# Editing a nanobody against a WYL domain-containing protein

The target is a WYL domain-containing protein from Bacillaceae.

Target sequence: MPFLFDASQNDGVILEIIYEAKGGVLSQRRIRIKSYNDKHFIAFCLERKQTRMFRIDRLLSIAPIKHAK

Starting nanobody, numbered sequentially along the chain: QVQLVESGGGLVQAGGSLRLSCAASGRTFSTVIMGWFRQAPGKEREIVGAIDVRSGKAYYADSVRGRVTISRDYAQNTVYLQMNSLKPEDTAVYYCAAAELLSSGGGGRLFRFAYWGQGTQVTVSS

Modelled complex:
């Protein structure tokens, strides 16, 4: 979803994602996007206070937490 | 118009089992991903698991993995959450949700949970 990724990267929109981690385990995280390409994104995880790389093809769900005006 | 109705909640002892149902009605037949969420008092709503209703592939949060099973009856537009080995910390209102497709970027399918049921209370006593 390039629109949401761009909003997060450029405007700091916080995203809530549901992500399939190793072993088929779902994680629910609040993130800000730092960068992305067609296969991966790099995001700061608000709860963990860590930056991580994620695979786009393992992203199940994405939504903005902070409502845009 | 899409309606989701959860049922099967109740009071159960720790170590017990409970099966929740979510019946979908209205124009739900384009929905591919169904999810189960829960919200305990004073906490934010969290994912329990999700299922691709066409393939039957299910996904689970770490906190419930090994203790729950999500299944579906595709013909009846119903999904189930079987919960076993229940703990007091599983006490919450459980919500069924249906996702809408946002885009197919990167060859994958990306969703947003847009439709929600009213919830069903599960209370696990020690």

Every structure and binding outcome here is a computer prediction, and none has been measured in the lab.

## Step 1: S103E

Problem: Does S103E, in CDR3, cost us anything in binding to the target?

Solution: Yes, predicted binding drops. The binder's Ser103 only grazes the target's Met1, and with glutamate the complex has no reliable pose. A longer, charged side chain may fit poorly beside the target's hydrophobic N-terminus. The starting design remains the incumbent.

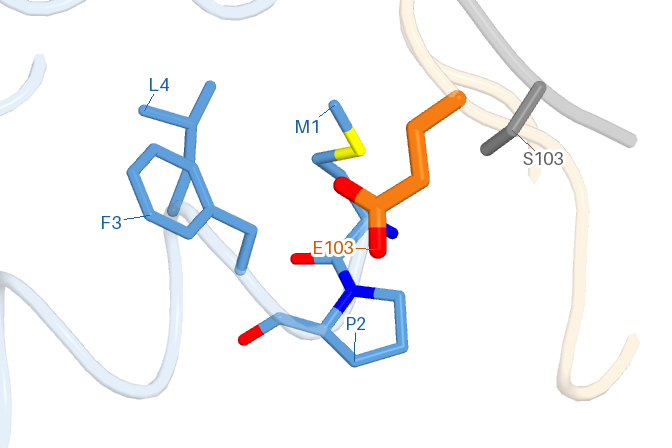
S103E laid onto the earlier pose near target Met1, Pro2, Phe3 and Leu4, with the old side chain gray, the new one orange and target residues blue. Dashes in these pictures mark polar contacts in a single prediction; the text counts only contacts that most of the models share.

## Step 2: Y59F, L102P and S103N

Problem: Suppose Y59F in CDR2 and L102P and S103N in CDR3 were present. Would the nanobody become a poorer binder?

Solution: Yes, a far poorer one by prediction. In the incumbent, Tyr59 rests on target Glu20 and Leu26, while Leu102 and Ser103 brush target Ile62 and Met1, respectively. The variant cannot be placed with confidence, and the blame cannot be assigned to any single edit. All three are dropped.

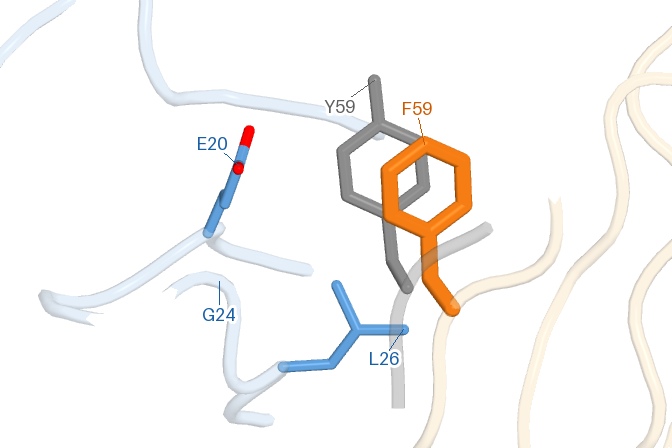
Y59F beside target Glu20, Gly24 and Leu26.

## Step 3: Y59P

Problem: Evaluate Y59P: better binder, worse binder, or equivalent?

Solution: A far better binder, as modelled. Proline keeps tyrosine's contacts with target Glu20 and Leu26 and adds Gly24. Nearby, the binder's Lys57 gains a salt bridge to Glu20, and its Tyr60 gains a backbone hydrogen bond to Gly24. The backbone of binder Phe111 loses a hydrogen bond to target Ser61.

The compact, rigid ring plausibly lets CDR2 settle closer against this target strand. Y59P joins the incumbent.

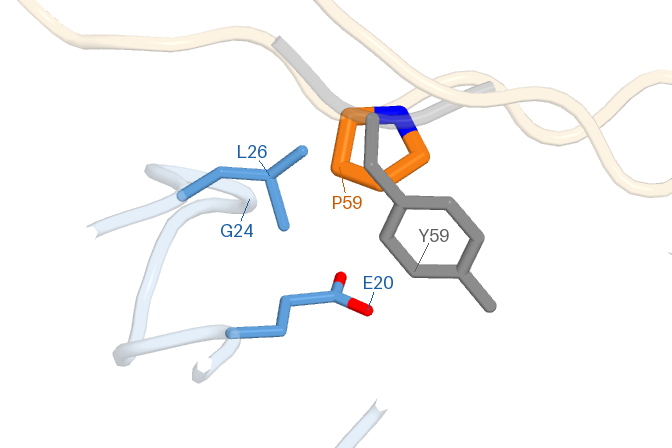
Y59P with target Glu20, Gly24 and Leu26.

## Step 4: G106F

Problem: Does G106F, in CDR3, cost us any binding?

Solution: No, predicted binding holds about level. The binder's Gly106 has no stable contact, whereas phenylalanine lies against target Pro2, Phe5, Tyr36 and Ile56. The new packing brings no clear benefit, and the contacts do not reveal why. Glycine stays.

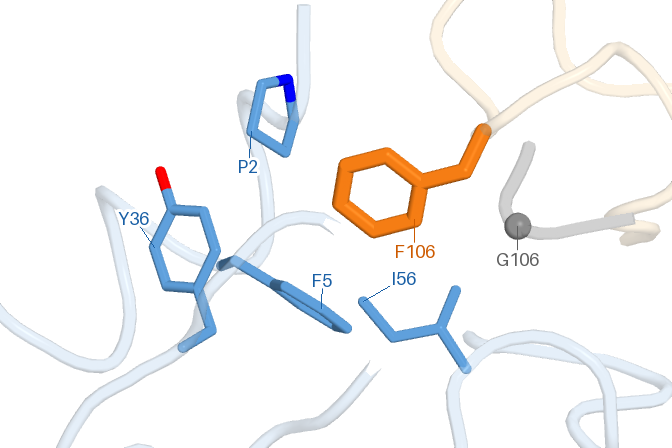
G106F near target Pro2, Phe5, Tyr36 and Ile56, with the old binder laid onto the new pose.

## Step 5: L110T

Problem: Suppose CDR3 carried L110T. Would this make a poorer binder?

Solution: No, the prediction is a better one. The binder's Leu110 sits against target Leu59, Ser61 and Ile62. Threonine keeps those contacts, touches Met1 and hydrogen-bonds to the backbone of Leu59. This spot seems to suit a small side chain that can both pack and offer a hydroxyl, which leucine lacks. L110T is carried forward.

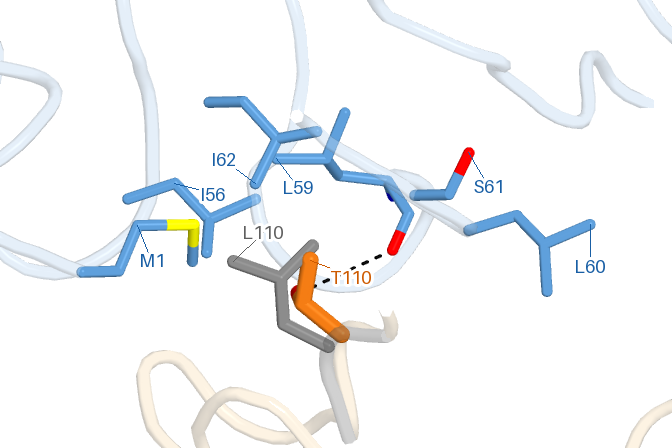
L110T among target Met1, Leu59, Ser61 and Ile62.

## Step 6: I33S

Problem: Is the nanobody better, worse or equivalent with I33S in CDR1?

Solution: Worse, according to the model. The binder's Ile33 leans on target Leu60, while serine makes no lasting contact. A polar hydroxyl is probably a poor neighbour for that leucine. The incumbent keeps Ile33.

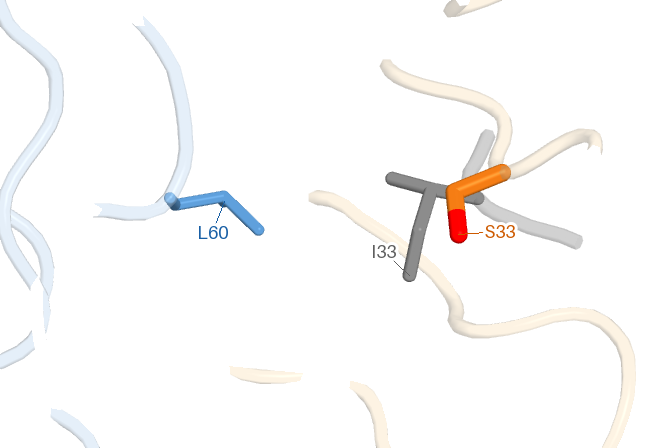
I33S next to target Leu60.

## Step 7: I33A

Problem: Does I33A cost us binding?

Solution: No, computed binding is about the same. Alanine also gives up target Leu60. Elsewhere, binder Asp62 gains contact with target Val25, but binder Thr110 loses its packing on target Ile62, Phe111 its backbone bond to Ile62, and Phe113 its packing on target Ile18.

Since alanine is tolerated, serine's penalty may owe more to polarity than to the missing Leu60 contact. The incumbent is unchanged.

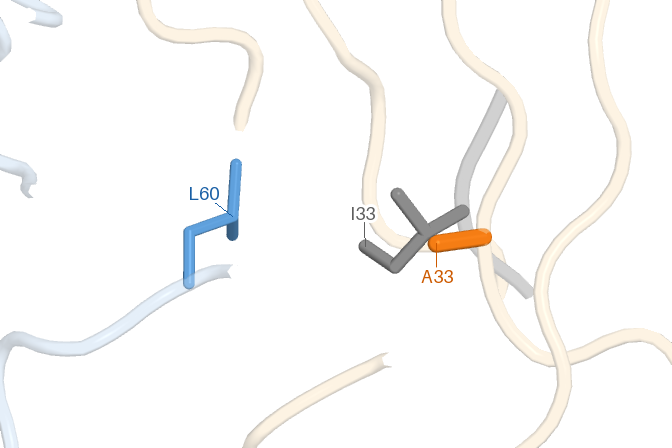
I33A next to target Leu60.

## Step 8: P59Q

Problem: Suppose P59Q were present. Would the binder be poorer for it?

Solution: Yes, far poorer in the prediction. The binder's Pro59 nestles against target Glu20, Gly24 and Leu26, but glutamine leaves no trustworthy pose. A flexible, polar side chain likely cannot replace the ring's packing or its restraint on the backbone. Proline stays.

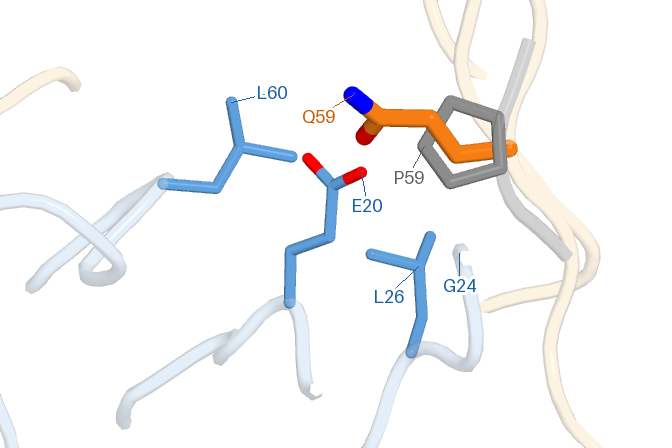
P59Q laid onto the earlier pose, with target Glu20, Gly24 and Leu26.

## Step 9: F111T

Problem: Evaluate F111T in CDR3: better, worse or equivalent?

Solution: A worse binder, as predicted. The binder's Phe111 pairs its backbone with target Leu60 and Ile62, and lays its ring on Leu60. Threonine preserves the pairing but swaps the packing for a hydrogen bond to Leu60's backbone.

Binder Phe113 now touches Leu60, yet Thr110 loses its bond to target Leu59 and its packing on Ser61, and binder Ile47 stops packing on target Gln28. The ring may help seat its neighbours, so Phe111 is retained.

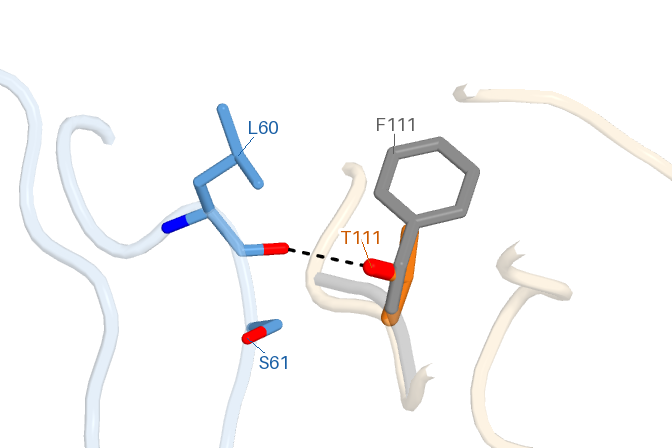
F111T with target Leu60 and Ser61.

## Step 10: K57R

Problem: Is there a binding cost to K57R in CDR2?

Solution: No, modelled binding holds. Lysine and arginine each form a salt bridge with target Glu20, so either long, positive side chain appears adequate. The incumbent keeps Lys57.

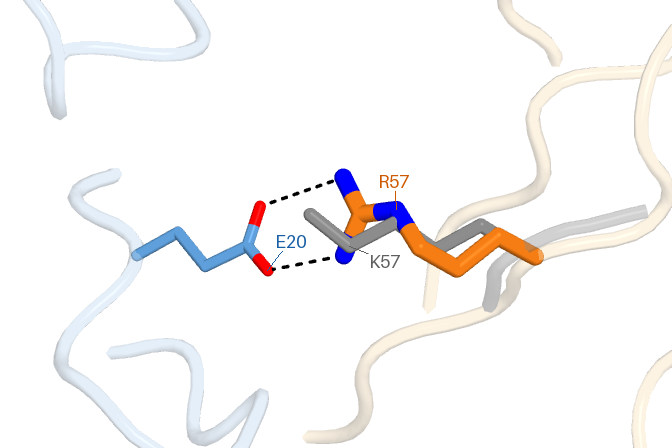
K57R with target Glu20.

## Step 11: V32I, R112I and F113W

Problem: Suppose we had V32I in CDR1 plus R112I and F113W in CDR3. Would binding be poorer?

Solution: No, it is predicted to be better. Binder position 32 makes no stable contact before or after. Arg112 skims target Ile62 and Ala63, and isoleucine skims only Ile62. Trp113 retains phenylalanine's packing on target Ile18 and Ser61 and adds a hydrogen bond to Ser61.

Tryptophan offers both an aromatic face and an NH donor, a plausible match for this mixed surface, but no variant isolates its contribution. All three edits enter the incumbent.

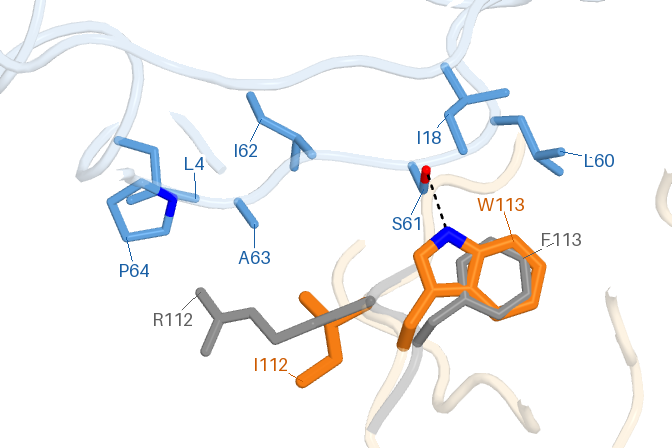
F113W and R112I near target Ile18, Ser61, Ile62 and Ala63.

## Step 12: I112M

Problem: Does I112M give a better, worse or equivalent binder?

Solution: An equivalent one, by prediction. Methionine extends the binder's glancing contact from target Ile62 to Ala63 and Pro64, but none of it amounts to firm packing. Ile112 stays.

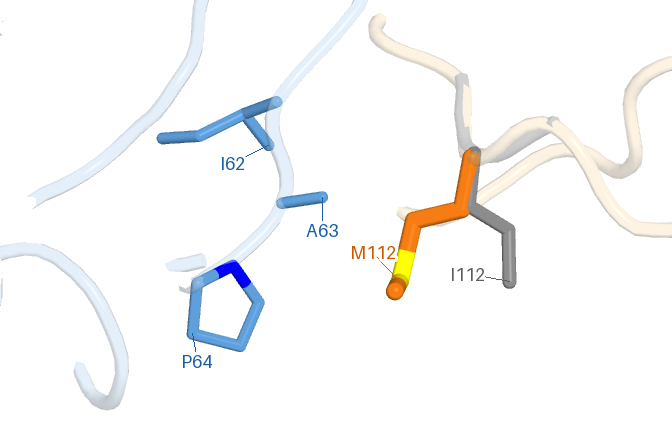
I112M beside target Ile62, Ala63 and Pro64.

## Step 13: I112H

Problem: Do we give up any binding with I112H?

Solution: No, predicted binding hardly moves. Histidine, like isoleucine, only brushes target Ile62. Tolerance of such different side chains suggests that binder position 112 lies at the rim of the interface. The incumbent stands.

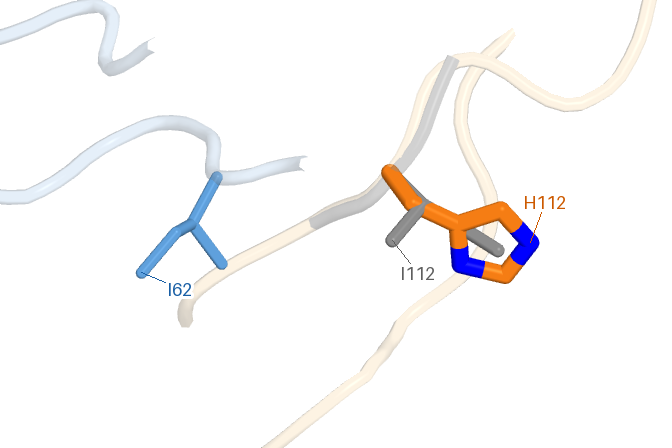
I112H beside target Ile62.

## Step 14: K57R, P59Y and T110R

Problem: Suppose K57R, P59Y and T110R came together. Would the nanobody bind more poorly?

Solution: Yes, far more poorly in the model. No dependable pose emerges to compare with the incumbent's, where Lys57 and Pro59 engage target Glu20 and Thr110 bonds to target Leu59. K57R alone was neutral earlier, so suspicion falls on undoing the proline, crowding position 110 with arginine, or both. None is kept.

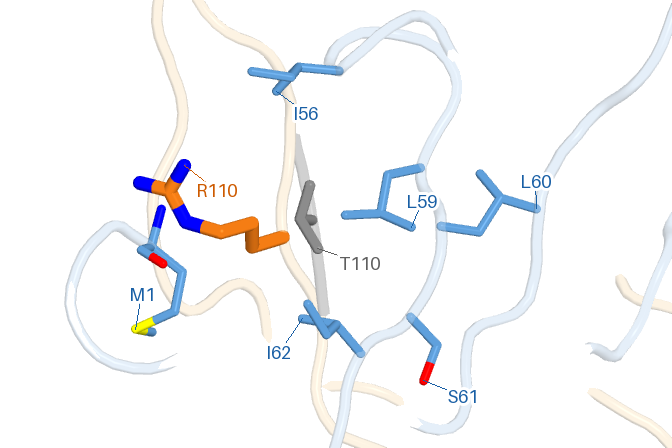
T110R among target Met1, Leu59, Ser61 and Ile62.

## Step 15: A50V

Problem: Evaluate A50V in CDR2: better, worse or equivalent?

Solution: Equivalent, as computed. The binder's Ala50 just reaches target Leu26 and Leu60, and valine packs against both. However, binder Ile47 loses contact with Leu26, and binder Tyr60 loses its backbone bond to target Gly24. The gains and losses may cancel. Alanine stays.

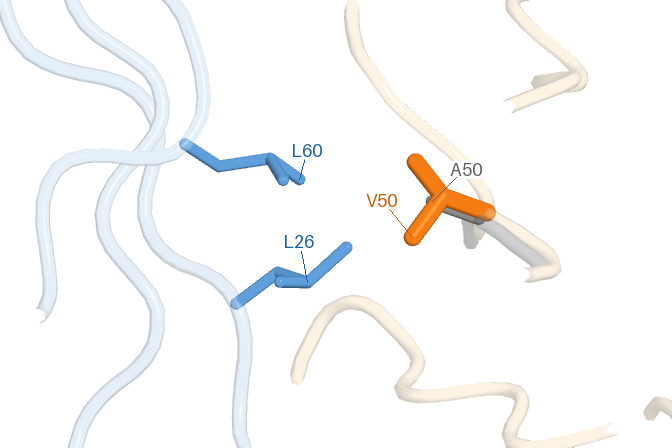
A50V with target Leu26 and Leu60.

## Step 16: K57H, S103W and W113T

Problem: Do K57H, S103W and W113T together cost us binding?

Solution: Yes, the predicted loss is large. Binder His57 packs on and hydrogen-bonds to target Glu20, but the salt bridge is gone. Trp103 adds target Pro2 to serine's contact with Met1. Thr113 still bonds to target Ser61 and gains a backbone bond to Ile62, but gives up the packing on Ile18 and Ser61. Binder Phe111 also stops packing on target Leu60.

The lost charge pairing and aromatic packing are likely causes, though they cannot be separated. The incumbent is unchanged.

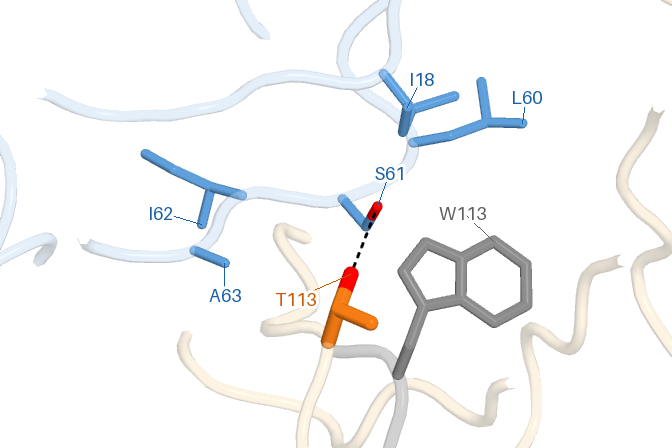
W113T near target Ile18, Ser61 and Ile62.

## Step 17: L102F

Problem: Suppose L102F were present in CDR3. Would this be a poorer binder?

Solution: No, it is expected to be about as good. The binder's Leu102 grazes target Leu4 and Ile62, while phenylalanine packs on both and on Met1. The contacts do not explain why this fuller fit earns nothing. Leucine stays.

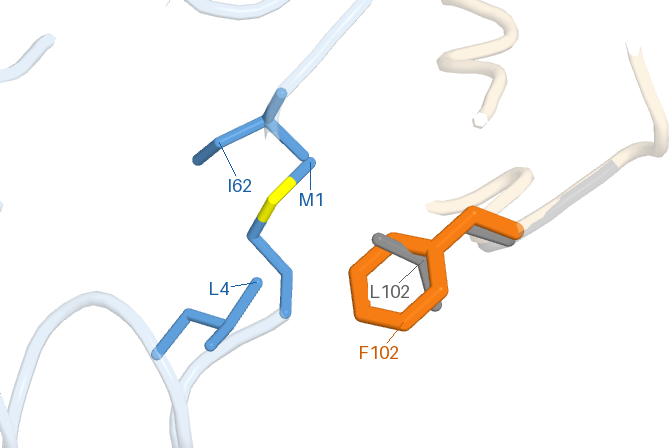
L102F with target Met1, Leu4 and Ile62.

## Step 18: P59A, T110W and F111L

Problem: Evaluate P59A, T110W and F111L together: better, worse or equivalent?

Solution: Far worse, by prediction. Binder Ala59 keeps target Gly24 and Leu26 but loses Glu20. Trp110 packs on target Met1, Leu4, Phe5 and Ile62, giving up Ser61 and the hydrogen bond to Leu59. Leu111 packs on target Leu60 and Ser61 and keeps the backbone bond to Ile62, but not to Leu60. Binder Ser103 loses target Met1.

The added hydrophobic contact seems not to repay these losses, though no single edit can be blamed. The set is discarded.

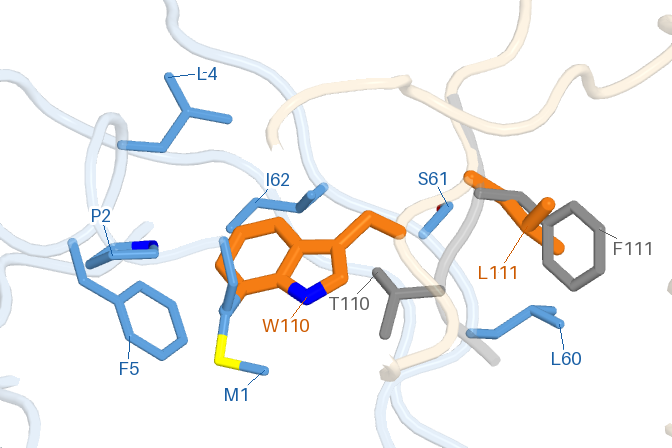
T110W and F111L with target Met1, Leu4, Phe5, Leu60, Ser61 and Ile62.

## What this target wants from a binder

The best design carries V32I, Y59P, L110T, R112I and F113W. It has a confidently modelled interface and is predicted to bind far better than the start.

Final sequence: QVQLVESGGGLVQAGGSLRLSCAASGRTFSTIIMGWFRQAPGKEREIVGAIDVRSGKAPYADSVRGRVTISRDYAQNTVYLQMNSLKPEDTAVYYCAAAELLSSGGGGRTFIWAYWGQGTQVTVSS

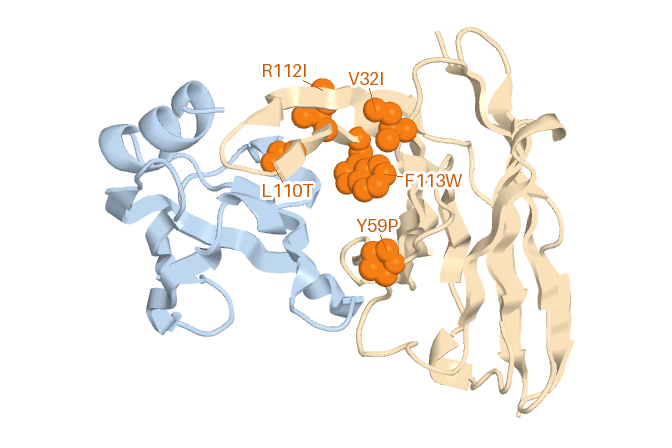
The whole final complex, with the target pale blue, the binder pale orange and side chains that differ from the start as orange spheres.

The predictions favor a binder that makes backbone hydrogen bonds to two target strands. Along the first, binder Tyr60 pairs with target Gly24 and Leu26, and framework Arg45 and Ile47 bond to target Gln28. Binder Phe37 and Ile47 cover target Ile18, and Arg65 rests on target Val25. The clearest gain comes from proline at binder position 59, with lysine or arginine at 57 facing target Glu20.

Along the second strand, the models favor a small hydrogen-bonding threonine at binder position 110 for the backbone of target Leu59. They prefer phenylalanine at 111, which covers target Leu60 while its backbone pairs with Leu60 and Ile62. An aromatic at 113 packs on target Ile18 and Ser61, and tryptophan is part of the best combination. Binder position 112 is permissive.

The predictions argue against glutamine at binder position 59, serine at 33, glutamate at 103 and threonine at 111. Bulky residues at 110 and threonine at 113 are suspect, though seen only in combinations. Extra hydrophobic bulk at 50, 102 or 106 adds contact without improving predicted binding.